Biochemist: The site on this green-algal molybdopterin synthase sulfur carrier subunit mixes greasy strand residues with arginines and glutamates. How does a nanobody cover the hydrophobic part without stranding those charges?

Target sequence: MVDVTVLFFARSRELSGTSEARISLQPGSTTKTLMQQLLSQYPQLEELQGNFVFSLNQEYLGVDEEQQLKSGDEVAVIPPISGG

Starting nanobody: QVKLEESGGGLVQAGGSLRLSCAASGSISKLVEIGWFRQAPGKEREFVADILSIGDGPYYADSVKGRFTIYRDNYKNTVYLQMNSLKPEDTAVYYCNARGLSRRSDYWGQGTQVTVSS

Folding the sequences together gives this model.
Amino acid sequence: MVDVTVLFFARSRELSGTSEARISLQPGSTTKTLMQQLLSQYPQLEELQGNFVFSLNQEYLGVDEEQQLKSGDEVAVIPPISGG
Amino acid sequence: QVKLEESGGGLVQAGGSLRLSCAASGSISKLVEIGWFRQAPGKEREFVADILSIGDGPYYADSVKGRFTIYRDNYKNTVYLQMNSLKPEDTAVYYCNARGLSRRSDYWGQGTQVTVSS
Repeated sequence: MVDVTVLFFARSRELSGTSEARISLQPGSTTKTLMQQLLSQYPQLEELQGNFVFSLNQEYLGVDEEQQLKSGDEVAVIPPISGG
Repeated sequence: QVKLEESGGGLVQAGGSLRLSCAASGSISKLVEIGWFRQAPGKEREFVADILSIGDGPYYADSVKGRFTIYRDNYKNTVYLQMNSLKPEDTAVYYCNARGLSRRSDYWGQGTQVTVSS
């Protein structure tokens, strides 16, 4: 299993109900696999689907960028601009 | 290390206004988010508003939309919460929170009391 820490900010924090979660994934999992698991565990995040910004270990990922995950990785889920 | 200092709380009549300030100092260049939470006696702490460094739009809890405005002064490294049309239900200790991209980068102020009398 690959164990990662997910950090939630702003609207993603509210929708998930937590600022941090530990997520276990199958070996070979990627940032796209993680997205699918997060939507399964926190279905309210569907409001943001496709509009998140990810960072992997404090480095922002580009749109459509996919990276393989390792145990101990930290992934931030940062929502886009939302109406105020 | 990041230090957050809140100010601007106090006693105000319903319908009135207050402005809270959260001054950030220290290693602030790595912060992603600065915002406000509040906690009334006997209740769980709840989100109020925040501002992200990579997004332009602030985000508000539904209970304060249209009444509260969060904004920042990058020169002073200070985030403000303008609270208008205050209600007794807004009475709480208000906490500034700042976070970076690391789980270790999570900082809280000491809190400032806001009391809204009817």

Structural biologist: The structures and outcomes here are all model-based predictions, untested by experiment. Numbering is sequential along each chain, with no antibody scheme. Initially, the binder's CDR1 and CDR3 loops meet at target Phe9, while CDR2 spans target Ala10, Arg11, Tyr60 and Ile78. That design is the first incumbent, the best so far.

Biochemist: Which way, if any, does Val32Ala/Tyr59Arg/Arg99Ser/Arg103His move predicted binding?

Structural biologist: Downward, with no reliable pose. In the incumbent, binder Val32 and Arg99 lie against target Phe9, Tyr59 meets target Arg11, and Arg103 pairs with target Glu20. Smaller side chains may uncover the phenylalanine, but no edit can be singled out.

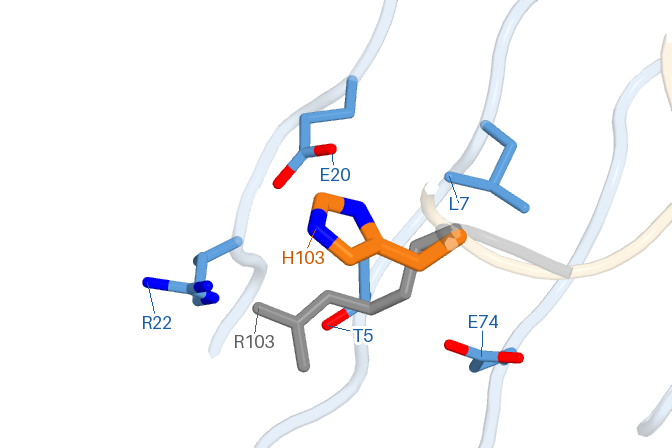
Arg103His near target Thr5, Glu20 and Glu74, with the old side chain gray, the new one orange and target residues blue. Throughout, dashed lines are the polar contacts of just the one model drawn; the discussion ignores those that don't recur across predictions.

Biochemist: Is modelled binding impaired by Glu33Asn/Leu52Ala/Asn97His/Ser102Ala?

Structural biologist: Yes, severely, and the pose becomes uncertain. Binder Glu33 in CDR1 normally touches target Phe9, hydrogen-bonds to the Ala10 backbone and forms a salt bridge with Arg13. Neutral asparagine cannot supply that charge, though the other edits may contribute.

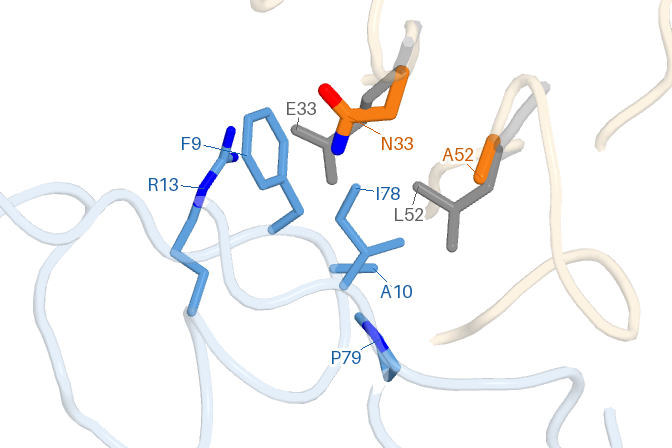
Glu33Asn/Leu52Ala, overlaid on the earlier pose, near target Phe9, Ala10 and Arg13.

Biochemist: Suppose Ile54Phe/Gly100Phe/Ser102Gln/Arg103Met goes in. What happens to binding?

Structural biologist: It is predicted to decrease sharply, leaving no trustworthy pose. Binder Gly100 grazes target Phe9 and Ser102 rests against target Gln58. Enlarging both could crowd CDR3, while methionine forfeits the salt bridge to target Glu20.

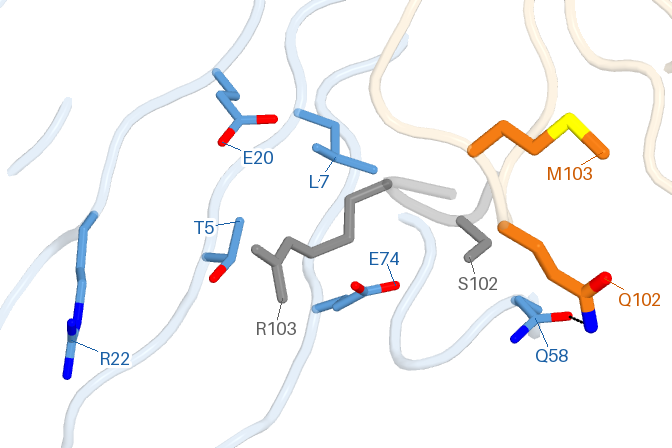
Arg103Met/Ser102Gln near target Glu20, Gln58 and Glu74.

Biochemist: Would Gly57Pro/Arg99Lys/Gly100Leu/Arg103Ile be a step backward?

Structural biologist: Yes, a large one in the predictions, with no dependable pose. Binder Arg99 hydrogen-bonds to the backbone of target Phe8 and Ser19. Lysine keeps the charge but lacks arginine's broad, flat donor group, which is one possible cause among these edits.

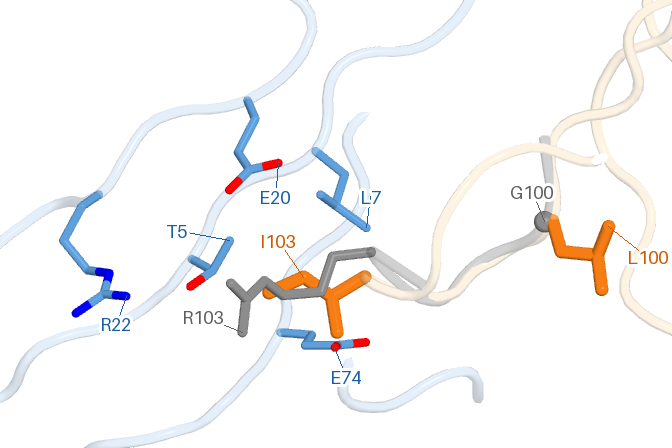
Arg103Ile/Gly100Leu near target Thr5, Leu7, Glu20 and Glu74.

Biochemist: Does Ile54Trp/Gly57Pro/Pro58Tyr/Tyr59Phe give better affinity than the incumbent has?

Structural biologist: No, about equal predicted affinity, so it isn't kept. In CDR2, Trp54 retains target Ile78 but trades Tyr60 for Ile81, which binder Pro57 also reaches. Binder Phe59 lies against target Ala10 and Arg11, and Tyr58 finds no lasting partner. This stretch seems adaptable.

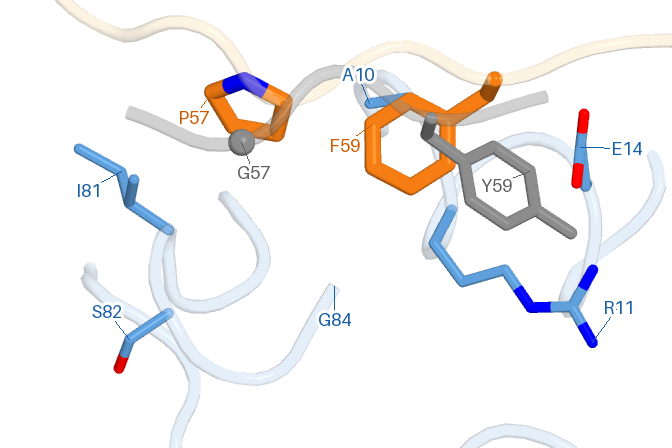
Tyr59Phe/Gly57Pro near target Ala10, Arg11 and Ile81.

Biochemist: In what direction would Lys30Arg shift computed binding?

Structural biologist: Neither; it stays put, as does the incumbent. This CDR1 position makes no persistent target contact with either side chain, and the charge is unchanged.

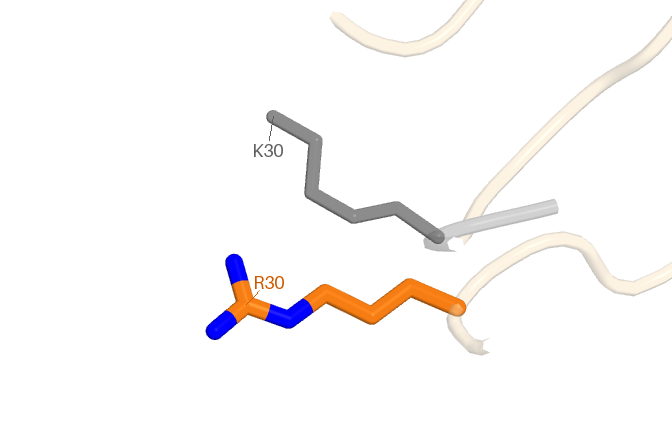
Lys30Arg, with no target residue near enough to draw.

Biochemist: Does Arg99Gly impair binding?

Structural biologist: Yes, heavily in the model, and no convincing pose remains. This round isolates the binder's arginine. Although it sits near the like charge of target Arg13, its packing on Phe9 and its hydrogen bonds to the target backbone apparently outweigh any repulsion. Glycine may also loosen CDR3.

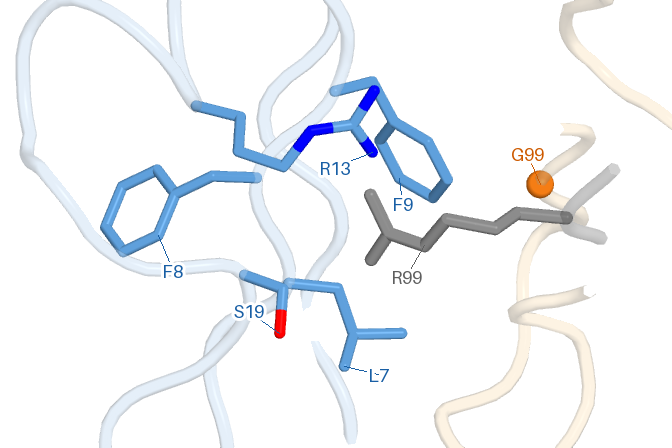
Arg99Gly near target Phe8, Phe9, Arg13 and Ser19.

Biochemist: What happens with Ile54Pro?

Structural biologist: Predicted binding holds level, and the incumbent stays. The binder's isoleucine rests on target Tyr60 and Ile78, whereas proline only brushes Ile81. Since tryptophan is also accommodated in its combination, that packing seems dispensable.

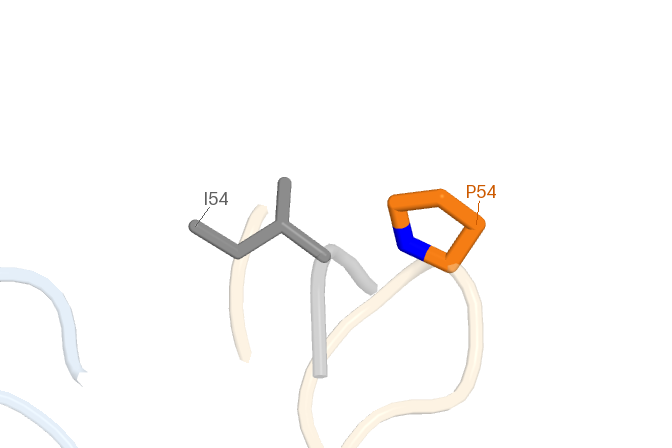
Ile54Pro, with the old binder overlaid on the new pose and no target residue near enough to draw.

Biochemist: Is Tyr59Asn a step backward?

Structural biologist: No, a predicted step forward, and it becomes the incumbent. The binder's tyrosine lies against target Arg11, while asparagine only skims Ala10 and Arg11. Meanwhile, binder framework residue Phe47 gains contact with target Glu14. Removing the ring may let the framework settle against that helix.

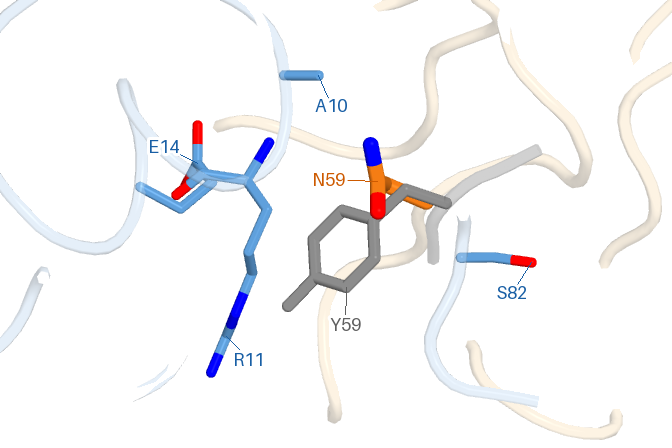
Tyr59Asn near target Ala10, Arg11 and Glu14.

Biochemist: Does Ser102Ile offer better affinity than this incumbent?

Structural biologist: No, far poorer predicted affinity, without a credible pose. Binder Ser102 sits against target Gln58. A branched, greasy side chain probably suits that polar spot badly, or distorts CDR3.

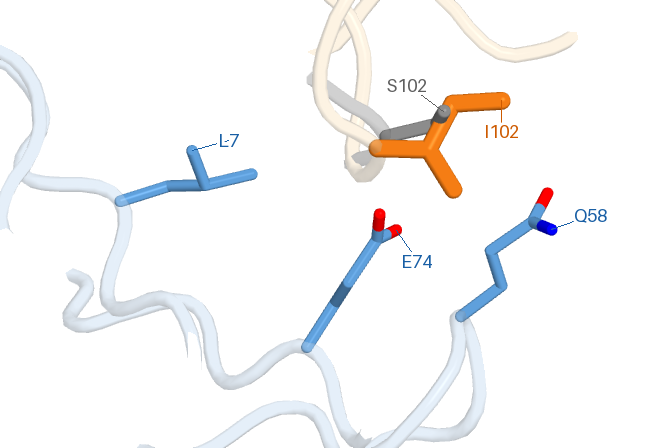
Ser102Ile near target Leu7, Gln58 and Glu74.

Biochemist: Where does Val32Lys move binding?

Structural biologist: Steeply downward in the model, which finds no secure pose. Binder Val32 offers target Phe9 a compact hydrophobic surface. Lysine likely puts a long, charged group where it is costly to bury.

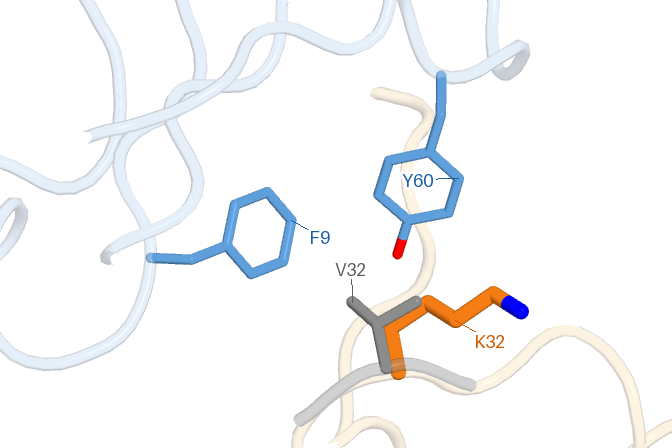
Val32Lys near target Phe9 and Tyr60.

Biochemist: Is binding impaired by Leu52Phe/Gly57Phe/Leu101Gly/Arg103Tyr?

Structural biologist: Yes, the predicted loss is large and the pose unresolved. Glycine removes the binder side chain covering target Ser55, Gln58 and Tyr60, and tyrosine cannot keep the salt bridge to target Glu20. The new CDR2 rings could also crowd the interface.

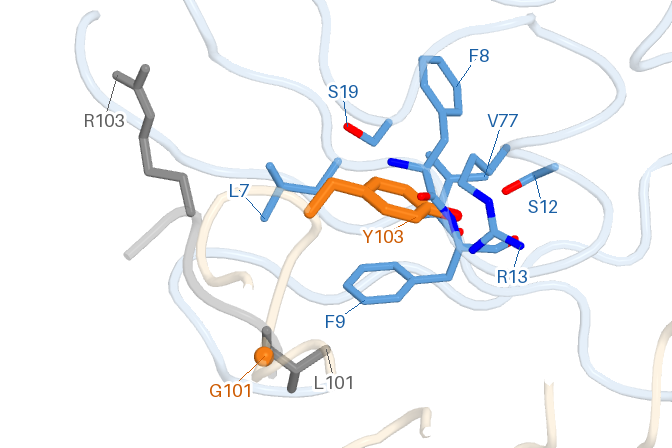
Leu101Gly/Arg103Tyr, overlaid on the earlier pose, near target Leu7, Phe8, Phe9 and Arg13.

Biochemist: Say we introduce Glu33Gln/Asp50Asn/Ser102Ala/Arg103Leu. What follows?

Structural biologist: Computed binding decreases greatly, with no reliable pose. In the incumbent, binder Glu33 and Asp50 both form salt bridges with target Arg13. Amides keep their shapes but erase their charges. That is a plausible cause, though the CDR3 edits prevent a firm assignment.

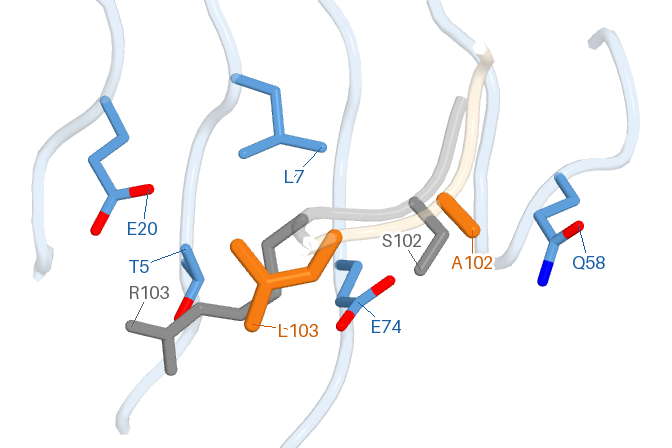
Arg103Leu/Ser102Ala near target Glu20, Gln58 and Glu74.

Biochemist: Would Lys30Arg/Leu52Met/Arg103Pro/Ser105Leu set the binder back?

Structural biologist: No, it is a predicted advance, and all these edits carry forward in a new incumbent. Binder Leu52 touches target Ala10, whereas flexible Met52 reaches hydrophobic Phe9 and Ile78. Binder Pro103 gives up the Glu20 salt bridge and lies against target Thr5, Leu7 and Glu74. Binder Arg30 and Leu105 merely graze target Gln58.

Nearby, binder Ser102 gains a hydrogen bond and Arg104 a salt bridge, both to target Glu74. Binder Leu101 exchanges target Ser55 for Phe9, and Asp50 leaves target Ala10. Proline may hold CDR3 in a helpful shape, but no single edit can take the credit.

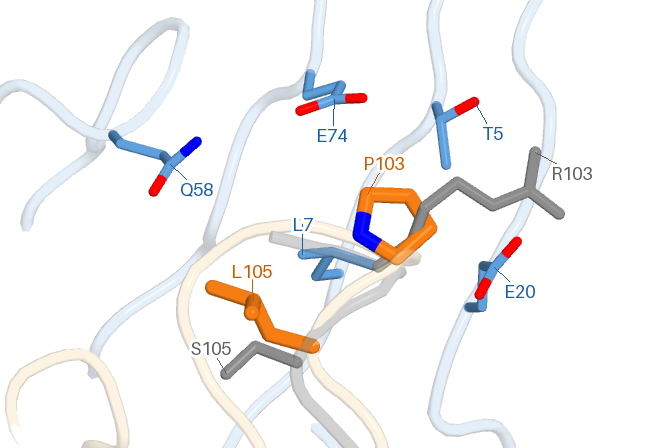
Arg103Pro/Ser105Leu near target Thr5, Leu7, Gln58 and Glu74.

Biochemist: Does Gly55Asp/Asp56Gly/Gly57Val/Asn59Tyr beat the incumbent's affinity?

Structural biologist: No, its predicted affinity is much poorer. Binder Asp55 presses against target Ile81, while positions 56 and 57 lose their light touch there. The restored Tyr59 lies on target Ala10 and Arg11, but binder Phe47 loses target Glu14 and Met52 loses target Ile78. That fits the idea that a ring at 59 holds the framework away, although the other edits could matter too.

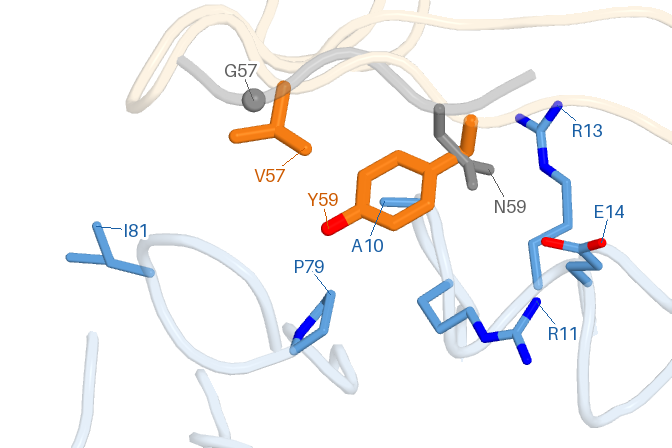
Asn59Tyr/Gly57Val near target Ala10, Arg11, Glu14 and Ile81.

Biochemist: Which way does Gly100Pro take binding?

Structural biologist: Far downward in the prediction, with no settled pose. Binder Gly100 only brushes target Leu7 and Phe9, so lost contacts explain little. CDR3 may need glycine's backbone freedom or its lack of bulk.

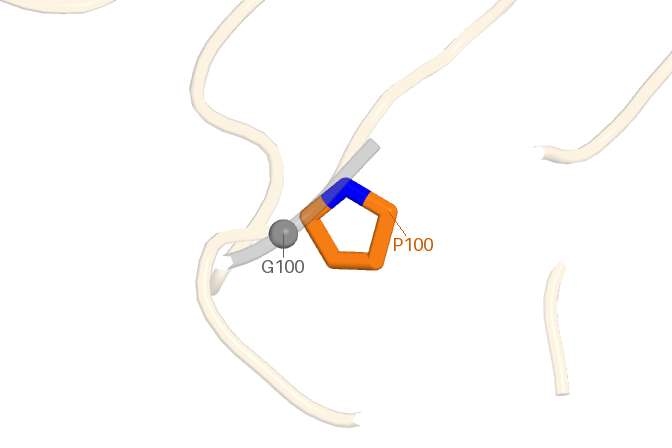
Gly100Pro, with no target residue near enough to draw.

Biochemist: Does Asp50Glu/Gly57Leu/Gly100Ser/Leu101Phe impair binding?

Structural biologist: Yes, predicted binding drops sharply and the pose is doubtful. Binder Asp50 pairs with target Arg13, and Leu101 nestles among target Phe9, Gln58 and Tyr60. Every edit adds bulk, so crowding is plausible, though I can't say where.

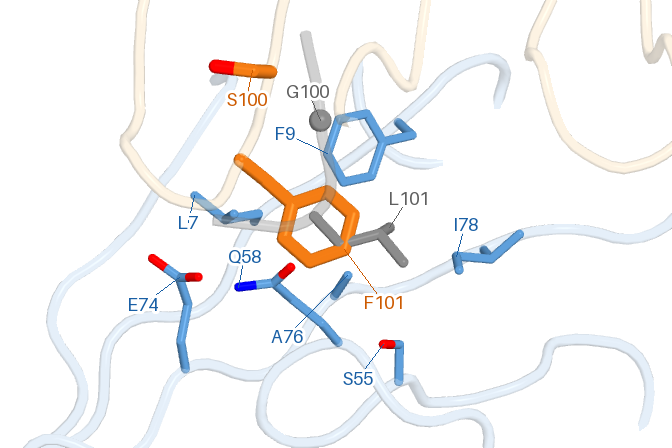
Leu101Phe/Gly100Ser near target Leu7, Phe9, Gln58 and Ile78.

Biochemist: Which design comes out best overall?

Structural biologist: The one carrying Lys30Arg/Leu52Met/Tyr59Asn/Arg103Pro/Ser105Leu. It is predicted to bind far better than the start, with moderate confidence in its interface.

Final nanobody: QVKLEESGGGLVQAGGSLRLSCAASGSISRLVEIGWFRQAPGKEREFVADIMSIGDGPNYADSVKGRFTIYRDNYKNTVYLQMNSLKPEDTAVYYCNARGLSPRLDYWGQGTQVTVSS

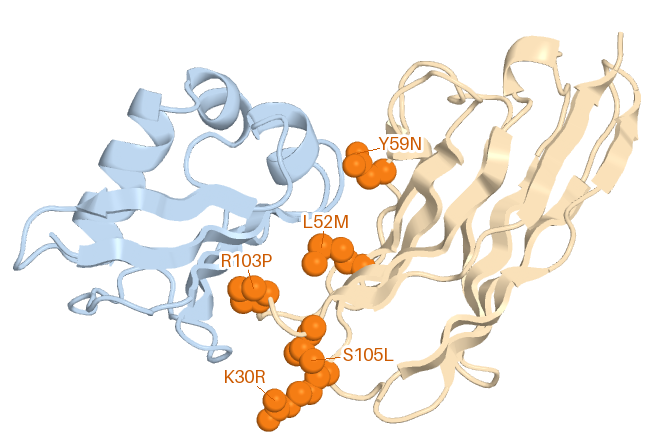
The final complex, with the target pale blue, the binder pale orange and side chains that differ from the start as orange spheres.

Biochemist: So what does this target want from a binder?

Structural biologist: The predictions favor surrounding target Phe9 with hydrophobic side chains, here binder Val32, Met52 and Leu101, with Arg99 alongside to hydrogen-bond to the target backbone. They favor acids at binder 33 and 50 facing target Arg13, and asparagine over tyrosine at 59, apparently letting Phe47 reach target Glu14. In CDR3 they favor glycine at 100, small polar serine at 102, and Pro103 against the target's strands, with Arg104 pairing with target Glu74. Binder positions 30 and 54 look more forgiving.

The clearest things to avoid, from single edits, are lysine at binder 32, stripping the side chain from 99, proline at 100 and isoleucine at 102. Neutralizing the acids also looks unfavorable, but that evidence, like the support for Met52 and Pro103, comes only from combined edits.